The binder covered a largely hydrophobic patch of its target, a DUF6894 domain-containing protein from Alphaproteobacteria, where a strand edge, part of a helix and loops rich in aromatic residues came together. It was a 126-residue nanobody (VHH), numbered here sequentially along the chain and not by an antibody scheme. All structures and binding outcomes below were computed, not measured.

Target sequence: MPRYYFRLTDGKQVFNNHKGIDLAGPAAAREDAVAFARSLAQGAVMPGFNWSGWLVSITDEHGRQVDEVPIDAVG

Starting binder: EVQLVESGGGLVQPGGSLRLSCAASGRTSSIAFMAWFRQAPGQEREFVAGILLSLDLTLYADSVRGRFTNSRDNSKNTLYLQMNSLRAEDTAVYYCAAVVNPNLNNLKEPNYYDYWGQGTLVTVSS

Predicted structure:
């Protein structure tokens, strides 16, 4: 299965998970990113934090950006 | 309360590697972010690397990106800093720090952190 890497970013700082996760394809990766972004917007981590300008970004194992999910668009 | 104890510092040649450990005890499950800072003589404490624990997401200072890696030991409540390709400018006392309620905009500022270890000295010299 292809490996995808999720990043959390405001355009200045980039938080990375260097382990990645194996998923069936870009659509599965987007589903996981949307679920992750929704949990952040709902306050699962850092309740009350203003997510304006923050993105969950998805890259493939070659470093290409596959998708991105604005956190304030899902919640 | 949380106690943080660093270890693993020492003398190493340029290009060498060293692994620092930060053992946490007494900590609550509410600690959300842990970080390494370093301080050379006459310098301010400088953010090196940090990790959002529940999400396993890491932030690195530009000066160490690609050379340093955070990791955790699931069985020992220990955070590691693997330092590779060391340079003379990496010489410093390295501190482990932790914060309960992180603000992602302030993670590089030492005054933001609730708990600090005592430090461990790393010397990179020929």
């Amino acid at each position: 299965m292809p490996r995808y890497y999720f990043r959390l970013t405001d355009g200045k700082q980039v938080f990375n998970n260097h382990k990645g996760i194996d998923l069936a394809g870009p659509a599965a990766a987007r589903e996981d990113a949307v679920a992750f972004a929704r949990s952040l917007a709902q306050g699962a981590v850092m309740p009350g934090f203003n997510w304006s300008g923050w993105l969950v970004s998805i890259t493939d194992e070659h470093g290409r950006q596959v998708d991105e999910v604005p956190i304030d668009a899902v919640g | 309360e949380v106690q943080l104890v660093e270890s693993g510092g020492g003398l190493v040649q340029p290009g060498g590697s060293l692994r620092l450990s930060c053992a946490a005890s007494g900590r609550t499950s509410s600690i959300a972010f842990m970080a390494w800072f370093r301080q050379a003589p006459g310098q301010e404490r400088e953010f090196v690397a940090g990790i959002l624990l529940s999400l396993d997401l890491t932030l690195y200072a530009d000066s160490v990106r690609g050379r340093f890696t955070n990791s955790r030991d699931n069985s020992k409540n220990t955070l590691y800093l693997q330092m590779n390709s060391l340079r003379a400018e990496d010489t410093a006392v390295y501190y482990c720090a932790a914060v309960v309620n992180p603000n992602l905009n302030n993670l590089k500022e030492p005054n933001y952190y609730d708990y600090w270890g005592q430090g461990t000295l790393v010397t990179v010299s020929s």

Each mutant was made from, and compared with, the best design at that point, called the parent. Replacements were carried forward only where stated.

## Mutant 1: L59T and L104A

Predicted affinity for the target after L59T and L104A was greatly reduced. Binder Leu59, in CDR2, had rested on target Gln13 and Phe15, while Leu104, in CDR3, sat among target Met46, Phe49, Trp51 and Trp54. The mutant could not be placed reliably. Lost hydrophobic bulk was a likely cause, at either position or both.

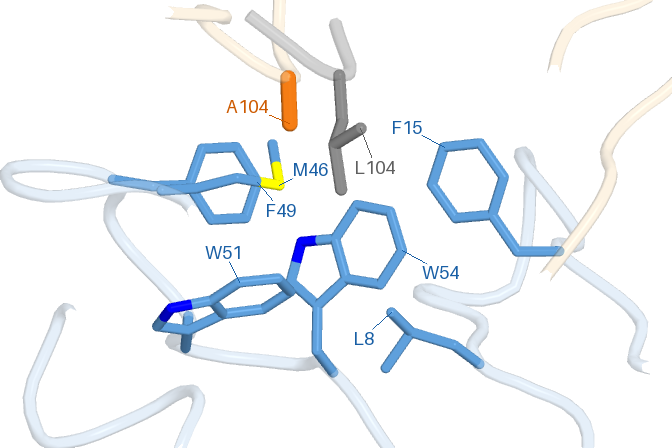
L104A beside target Met46, Phe49, Trp51 and Trp54, with the old side chain gray, the new one orange and target residues blue. Dashes in these pictures mark polar contacts in a single prediction; the description keeps to bonds found in a majority of the models.

## Mutant 2: S54N

In the presence of S54N, modelled binding appeared essentially unaffected. Ser54 in CDR2 had only grazed target Val45, and asparagine found no lasting partner. Binder Thr58 gained a hydrogen bond to target His18, without evident benefit.

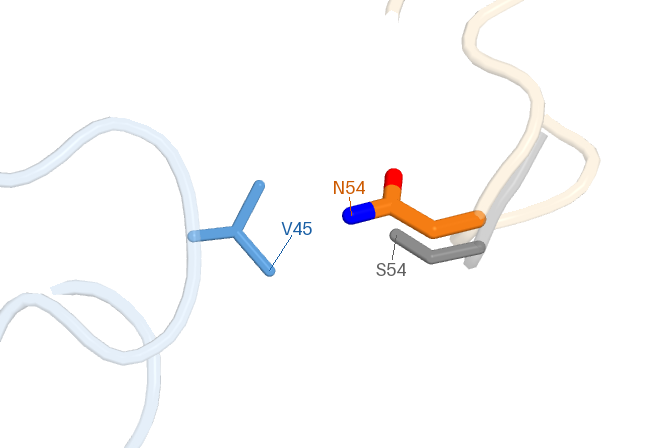
S54N beside target Val45.

## Mutant 3: D56L and L57T

Introducing D56L and L57T sharply decreased the binder's predicted affinity. In CDR2, Asp56 had formed a salt bridge with target Lys19, and Leu57 had lain against target Leu8, Phe15, Asn16 and Asn17. No dependable binding mode emerged. Removing the charge or substituting a small polar side chain for leucine could each have been responsible.

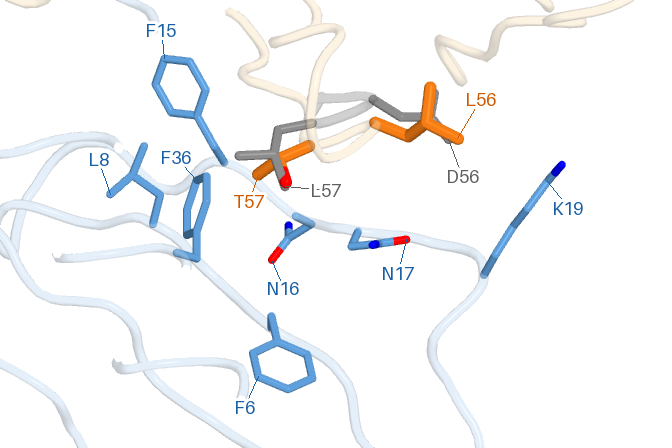
D56L and L57T with target Leu8, Phe15, Asn16, Asn17 and Lys19.

## Mutant 4: L57M

Computed affinity after L57M improved, and this mutant became the parent. Binder Met57 kept leucine's contacts with target Leu8, Phe15 and Asn16, gave up Asn17, and reached Arg7 and the helix residue Phe36. Methionine's longer, unbranched side chain probably fitted the space between strands and helix better while remaining hydrophobic.

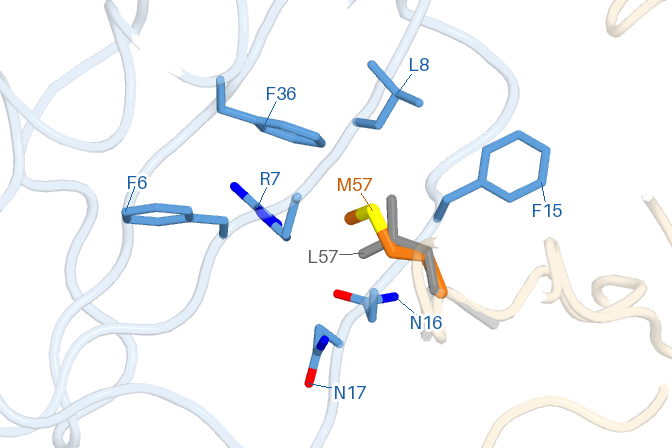
L57M among target Arg7, Leu8, Phe15, Asn16 and Phe36.

## Mutant 5: L52I and L59R

With L52I and L59R present, predicted binding appeared about the same. Isoleucine at CDR2 position 52 met target Phe15 as leucine had. Binder Arg59 still lay along target Gln13 and Phe15, as arginine's aliphatic stem allows, and added a hydrogen bond to Gln13. The extra bond brought the pair no net gain.

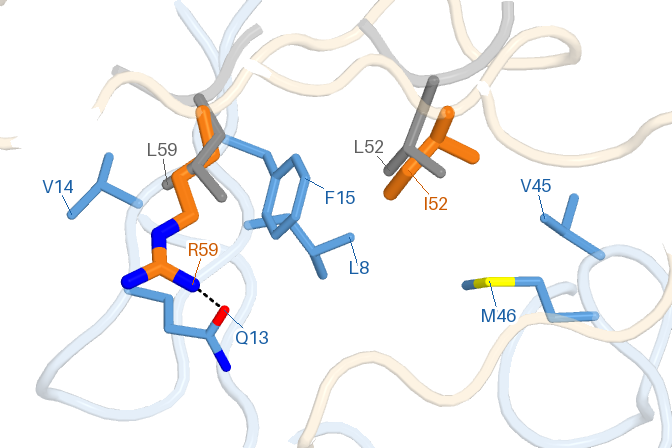
L52I and L59R near target Gln13, Val14 and Phe15.

## Mutant 6: L59R and L104P

Introducing L59R and L104P left the expected affinity roughly unchanged. Binder Arg59 again bonded to target Gln13. Pro104 kept target Met46, Phe49 and Trp54 but lost Trp51 and the backbone hydrogen bond to Gln13, while binder Leu52 picked up target Met46. Gains and losses may have cancelled.

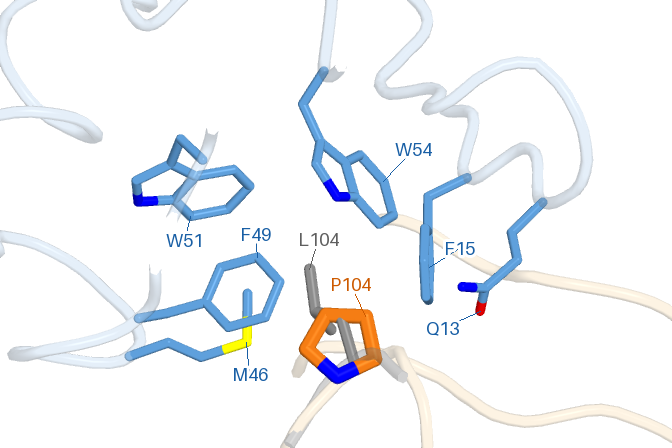
L104P with target Gln13, Met46, Phe49, Trp51 and Trp54.

## Mutant 7: F33Y and L55F

Predicted affinity after F33Y and L55F was reduced. In CDR1, Tyr33 settled against target Phe15, which phenylalanine had only brushed. In CDR2, Phe55 retained a backbone hydrogen bond to target Asn17 and contact with Phe36 and Val45, and also reached Leu40. These added contacts did not explain the decline.

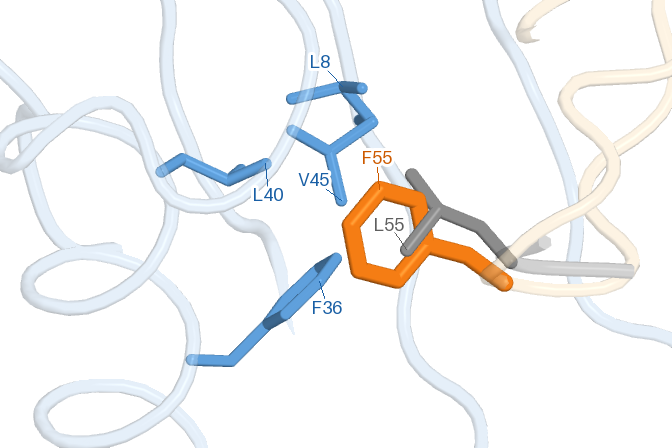
L55F with target Leu8, Phe36, Leu40 and Val45.

## Mutant 8: N103M and K108L

In the presence of N103M and K108L, modelled binding appeared greatly diminished. Both CDR3 residues had been peripheral, Asn103 skimming target Phe49 and Lys108 skimming target Gln13, yet the mutant yielded no trustworthy complex. Such faint contacts could not account for this; perhaps one or both polar residues supported the loop's shape.

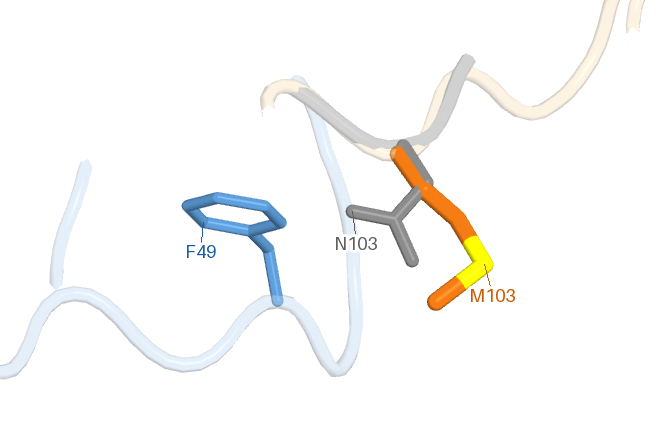
N103M beside target Phe49.

## Mutant 9: N105Q

Introducing N105Q decreased the binder's computed affinity. Asn105 in CDR3 had rested on target Phe49, whereas glutamine made only glancing contact with target Asp10, Gln13, Phe49 and Trp54. Since both carry an amide, the extra methylene probably spoiled a close fit.

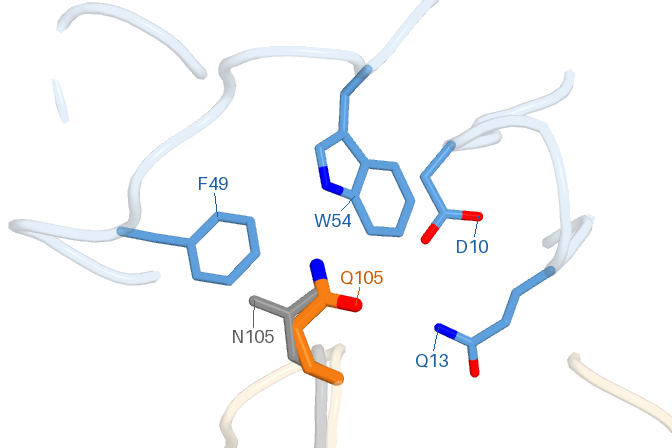
N105Q among target Asp10, Gln13, Phe49 and Trp54.

## Mutant 10: F33Y and L104F

Expected affinity after F33Y and L104F was lower. Binder Tyr33 again met target Phe15. Phe104 kept all of leucine's contacts and added target Leu8 and Phe15. The ring may have crowded the pocket, but F33Y had also been in an earlier unfavorable pair, so neither replacement could be singled out.

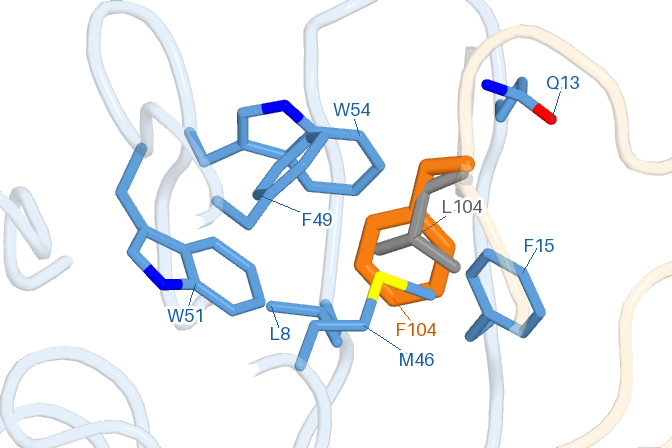
L104F among target Leu8, Phe15, Met46, Phe49, Trp51 and Trp54.

## Mutant 11: F33W and N105S

With F33W and N105S, predicted binding appeared diminished. Binder Trp33 leaned on target Phe15, while binder Leu52 lost its hold on that ring. Ser105 gave up target Phe49 and scarcely reached Gln13. Competition for Phe15, too short a side chain at 105, or both might have been the cause.

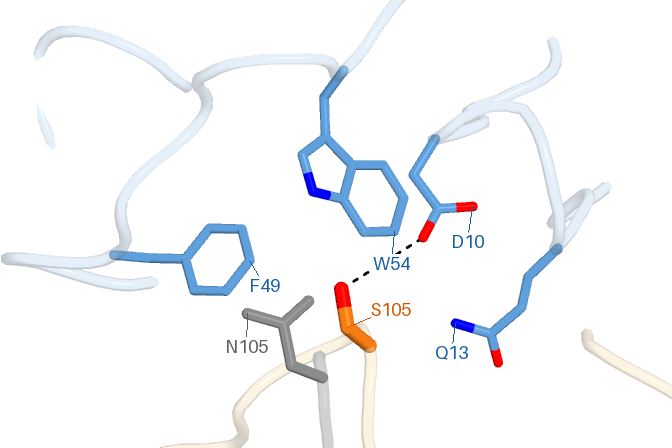
N105S near target Asp10, Gln13, Phe49 and Trp54.

## Mutant 12: L59R and P102V

Introducing L59R and P102V increased predicted affinity, and both were carried forward with L57M. Binder Arg59 added its hydrogen bond to target Gln13 while preserving leucine's packing. In CDR3, Val102 touched target Met46 as proline had. Earlier pairs containing L59R had been neutral, so freeing the backbone from proline may have helped, but P102V was not tested alone.

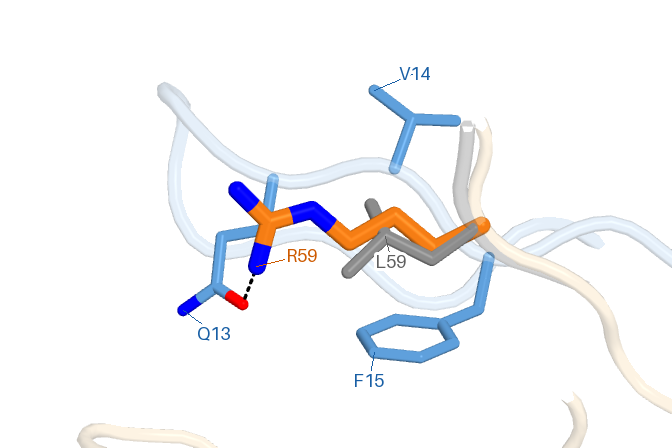
L59R beside target Gln13, Val14 and Phe15.

## Mutant 13: F33V

Modelled affinity after F33V was reduced. In this parent, binder Phe33 lay against target Phe15, but valine made no stable contact. Binder Leu104 also lost its backbone bond to target Gln13, and Asn105 left target Phe49, although Leu55 gained target Leu40. The CDR1 ring may therefore have helped position CDR3.

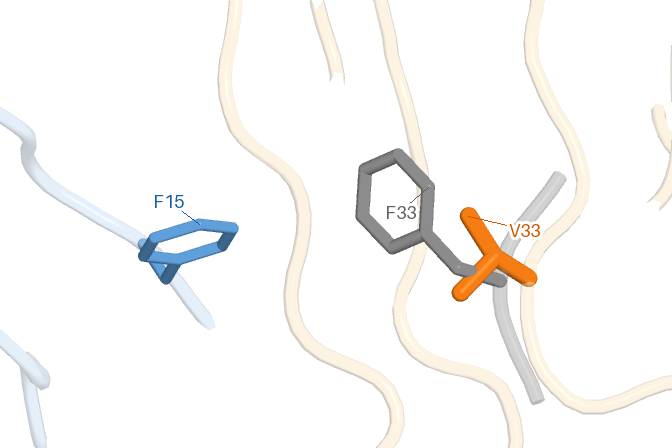
F33V beside target Phe15.

## Mutant 14: L52Y and L55W

In the presence of L52Y and L55W, computed binding appeared far weaker. Binder Leu52 had contacted target Phe15, and Leu55 had covered target Phe36 and Val45. With both enlarged, the nanobody found no convincing placement. Crowding was plausible, though the pair did not reveal which ring was at fault.

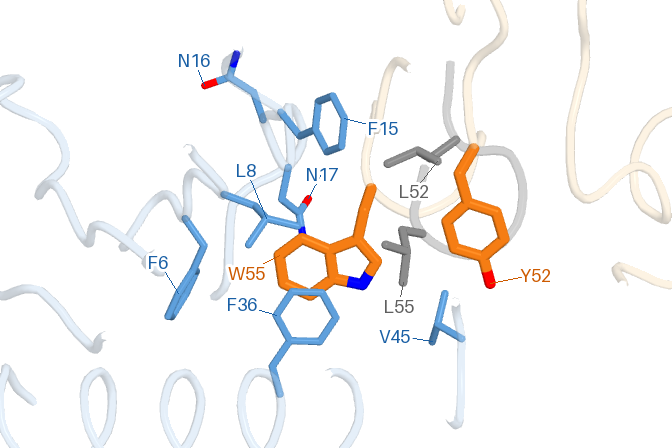
L52Y and L55W with target Phe15, Phe36 and Val45.

## Mutant 15: L52K and L104T

Introducing L52K and L104T greatly decreased predicted affinity. Both binder leucines had touched target Phe15, and Leu104 also filled the pocket lined by target Met46, Phe49, Trp51 and Trp54. The mutant's position on the target was uncertain. Burying a charge or a hydroxyl against this nonpolar surface was probably costly.

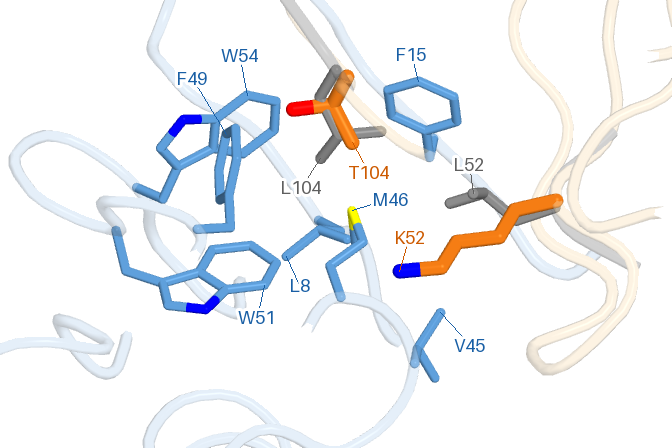
L52K and L104T, laid onto the parent's pose, with target Phe15, Met46, Phe49, Trp51 and Trp54.

## Mutant 16: R59I and L104V

Expected affinity after R59I and L104V fell. Binder Ile59 still lay on target Gln13 and Phe15 but lacked arginine's hydrogen bond, and the shorter Val104 no longer reached target Trp51. Either loss could have mattered, and a new hydrogen bond from binder Thr58 to target His18 did not compensate.

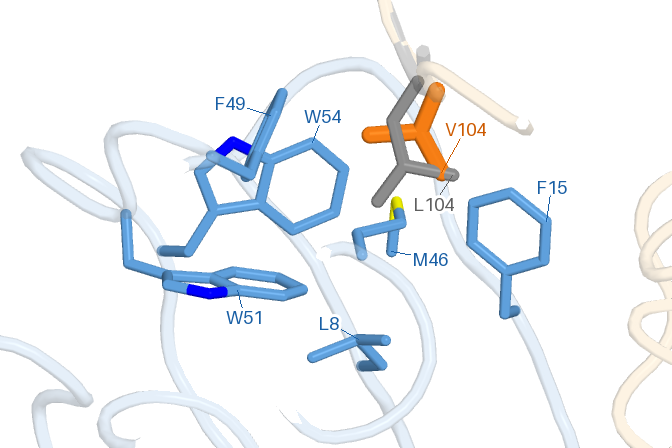
L104V among target Phe15, Met46, Phe49, Trp51 and Trp54.

## Mutant 17: L52I

With L52I alone, modelled binding appeared unaffected. Either isomer at binder position 52 rested on target Phe15. As in mutant 5, the site seemed to tolerate different branching when size and hydrophobicity were preserved.

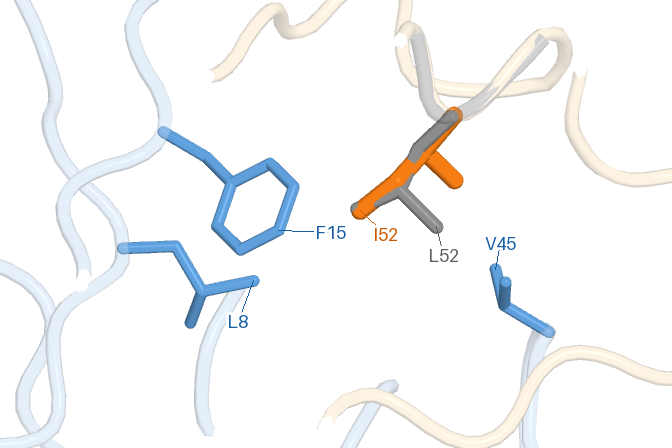
L52I near target Leu8, Phe15 and Val45.

## Mutant 18: D56G and R59K

Introducing D56G and R59K decreased computed affinity. In this parent, binder Asp56 made a backbone hydrogen bond to target Asn17, whereas glycine merely brushed Asn16 and Asn17. Binder Lys59 kept the hydrogen bond to target Gln13 and contact with Phe15, but no longer lay along Gln13. A looser CDR2 backbone or the lost packing might explain the result.

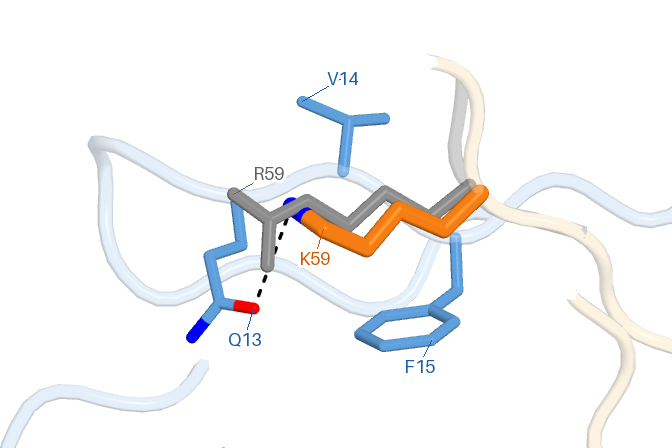
R59K beside target Gln13, Val14 and Phe15.

## Mutant 19: L55W and T58S

Predicted affinity after L55W and T58S improved, and both were kept. Binder Trp55 retained target Phe36 and Val45, spread onto Ser39, Leu40 and Met46, and hydrogen-bonded to Ser39. Ser58 preserved threonine's backbone pairing with target Asn16. Elsewhere, binder Ala32 gained target Val45, Leu52 gained target Met46, and Met57 traded target Leu8 for Asn17.

The indole, broad and able to donate a hydrogen bond, plausibly suited this helix face, although its effect was not separated from that of T58S. The result also pointed to Tyr52, alone or combined with Trp55, as the likely problem in mutant 14.

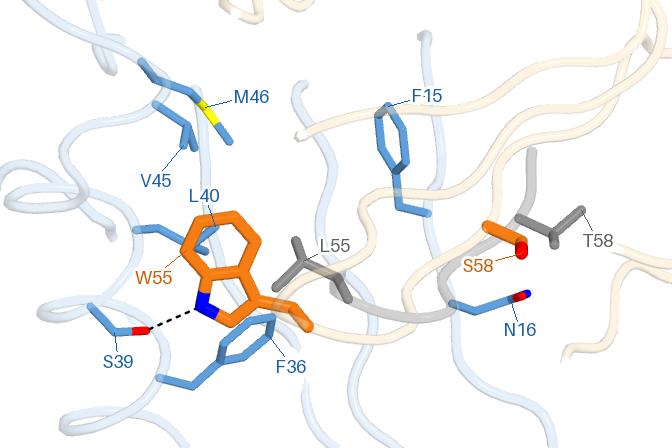
L55W and T58S with target Asn16, Phe36, Ser39, Leu40, Val45 and Met46.

## The resulting design

Mutant 19 was the best design overall, carrying L55W, L57M, T58S, L59R and P102V. It was predicted to bind far better than the starting nanobody, with moderate confidence in the modelled interface.

Final binder: EVQLVESGGGLVQPGGSLRLSCAASGRTSSIAFMAWFRQAPGQEREFVAGILLSWDMSRYADSVRGRFTNSRDNSKNTLYLQMNSLRAEDTAVYYCAAVVNVNLNNLKEPNYYDYWGQGTLVTVSS

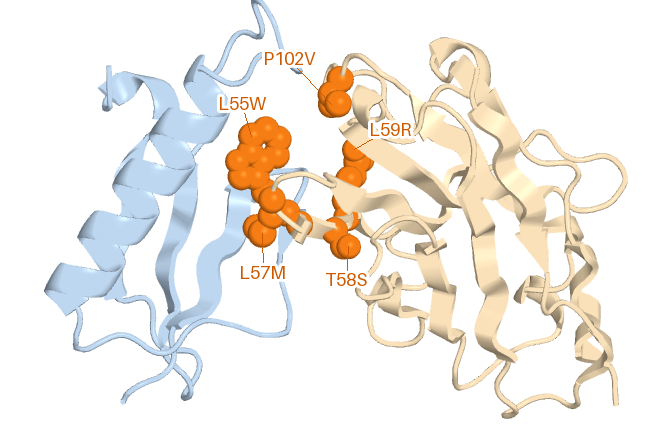
The whole final complex, with the target pale blue, the binder pale orange and side chains that differ from the start as orange spheres.

## What the predictions favored

CDR2 and CDR3 carried most of the interface. In CDR2, the predictions favored flexible methionine at 57, between the target's strands and Phe36, and tryptophan at 55 against the helix, introduced with Ser58. Position 58 paired with target Asn16 through its backbone. Leucine or isoleucine at 52 suited target Phe15. Arginine at 59 offered both packing and a hydrogen bond to target Gln13, though it brought a gain only alongside Val102.

In CDR3, the predictions favored leucine at 104 for the target's aromatic pocket, with proline tolerated in one pair, and asparagine at 105 against target Phe49. In CDR1, no mutant that replaced Phe33 matched its parent.

The clearest replacements to avoid were F33V and N105Q, each unfavorable alone. Paired replacements also argued, less directly, against small or polar side chains at binder positions 57 and 104, a ring at 104, charge or aromatic bulk at 52, loss of Asp56, and making 103 and 108 hydrophobic together. Additional contacts did not by themselves ensure stronger predicted binding.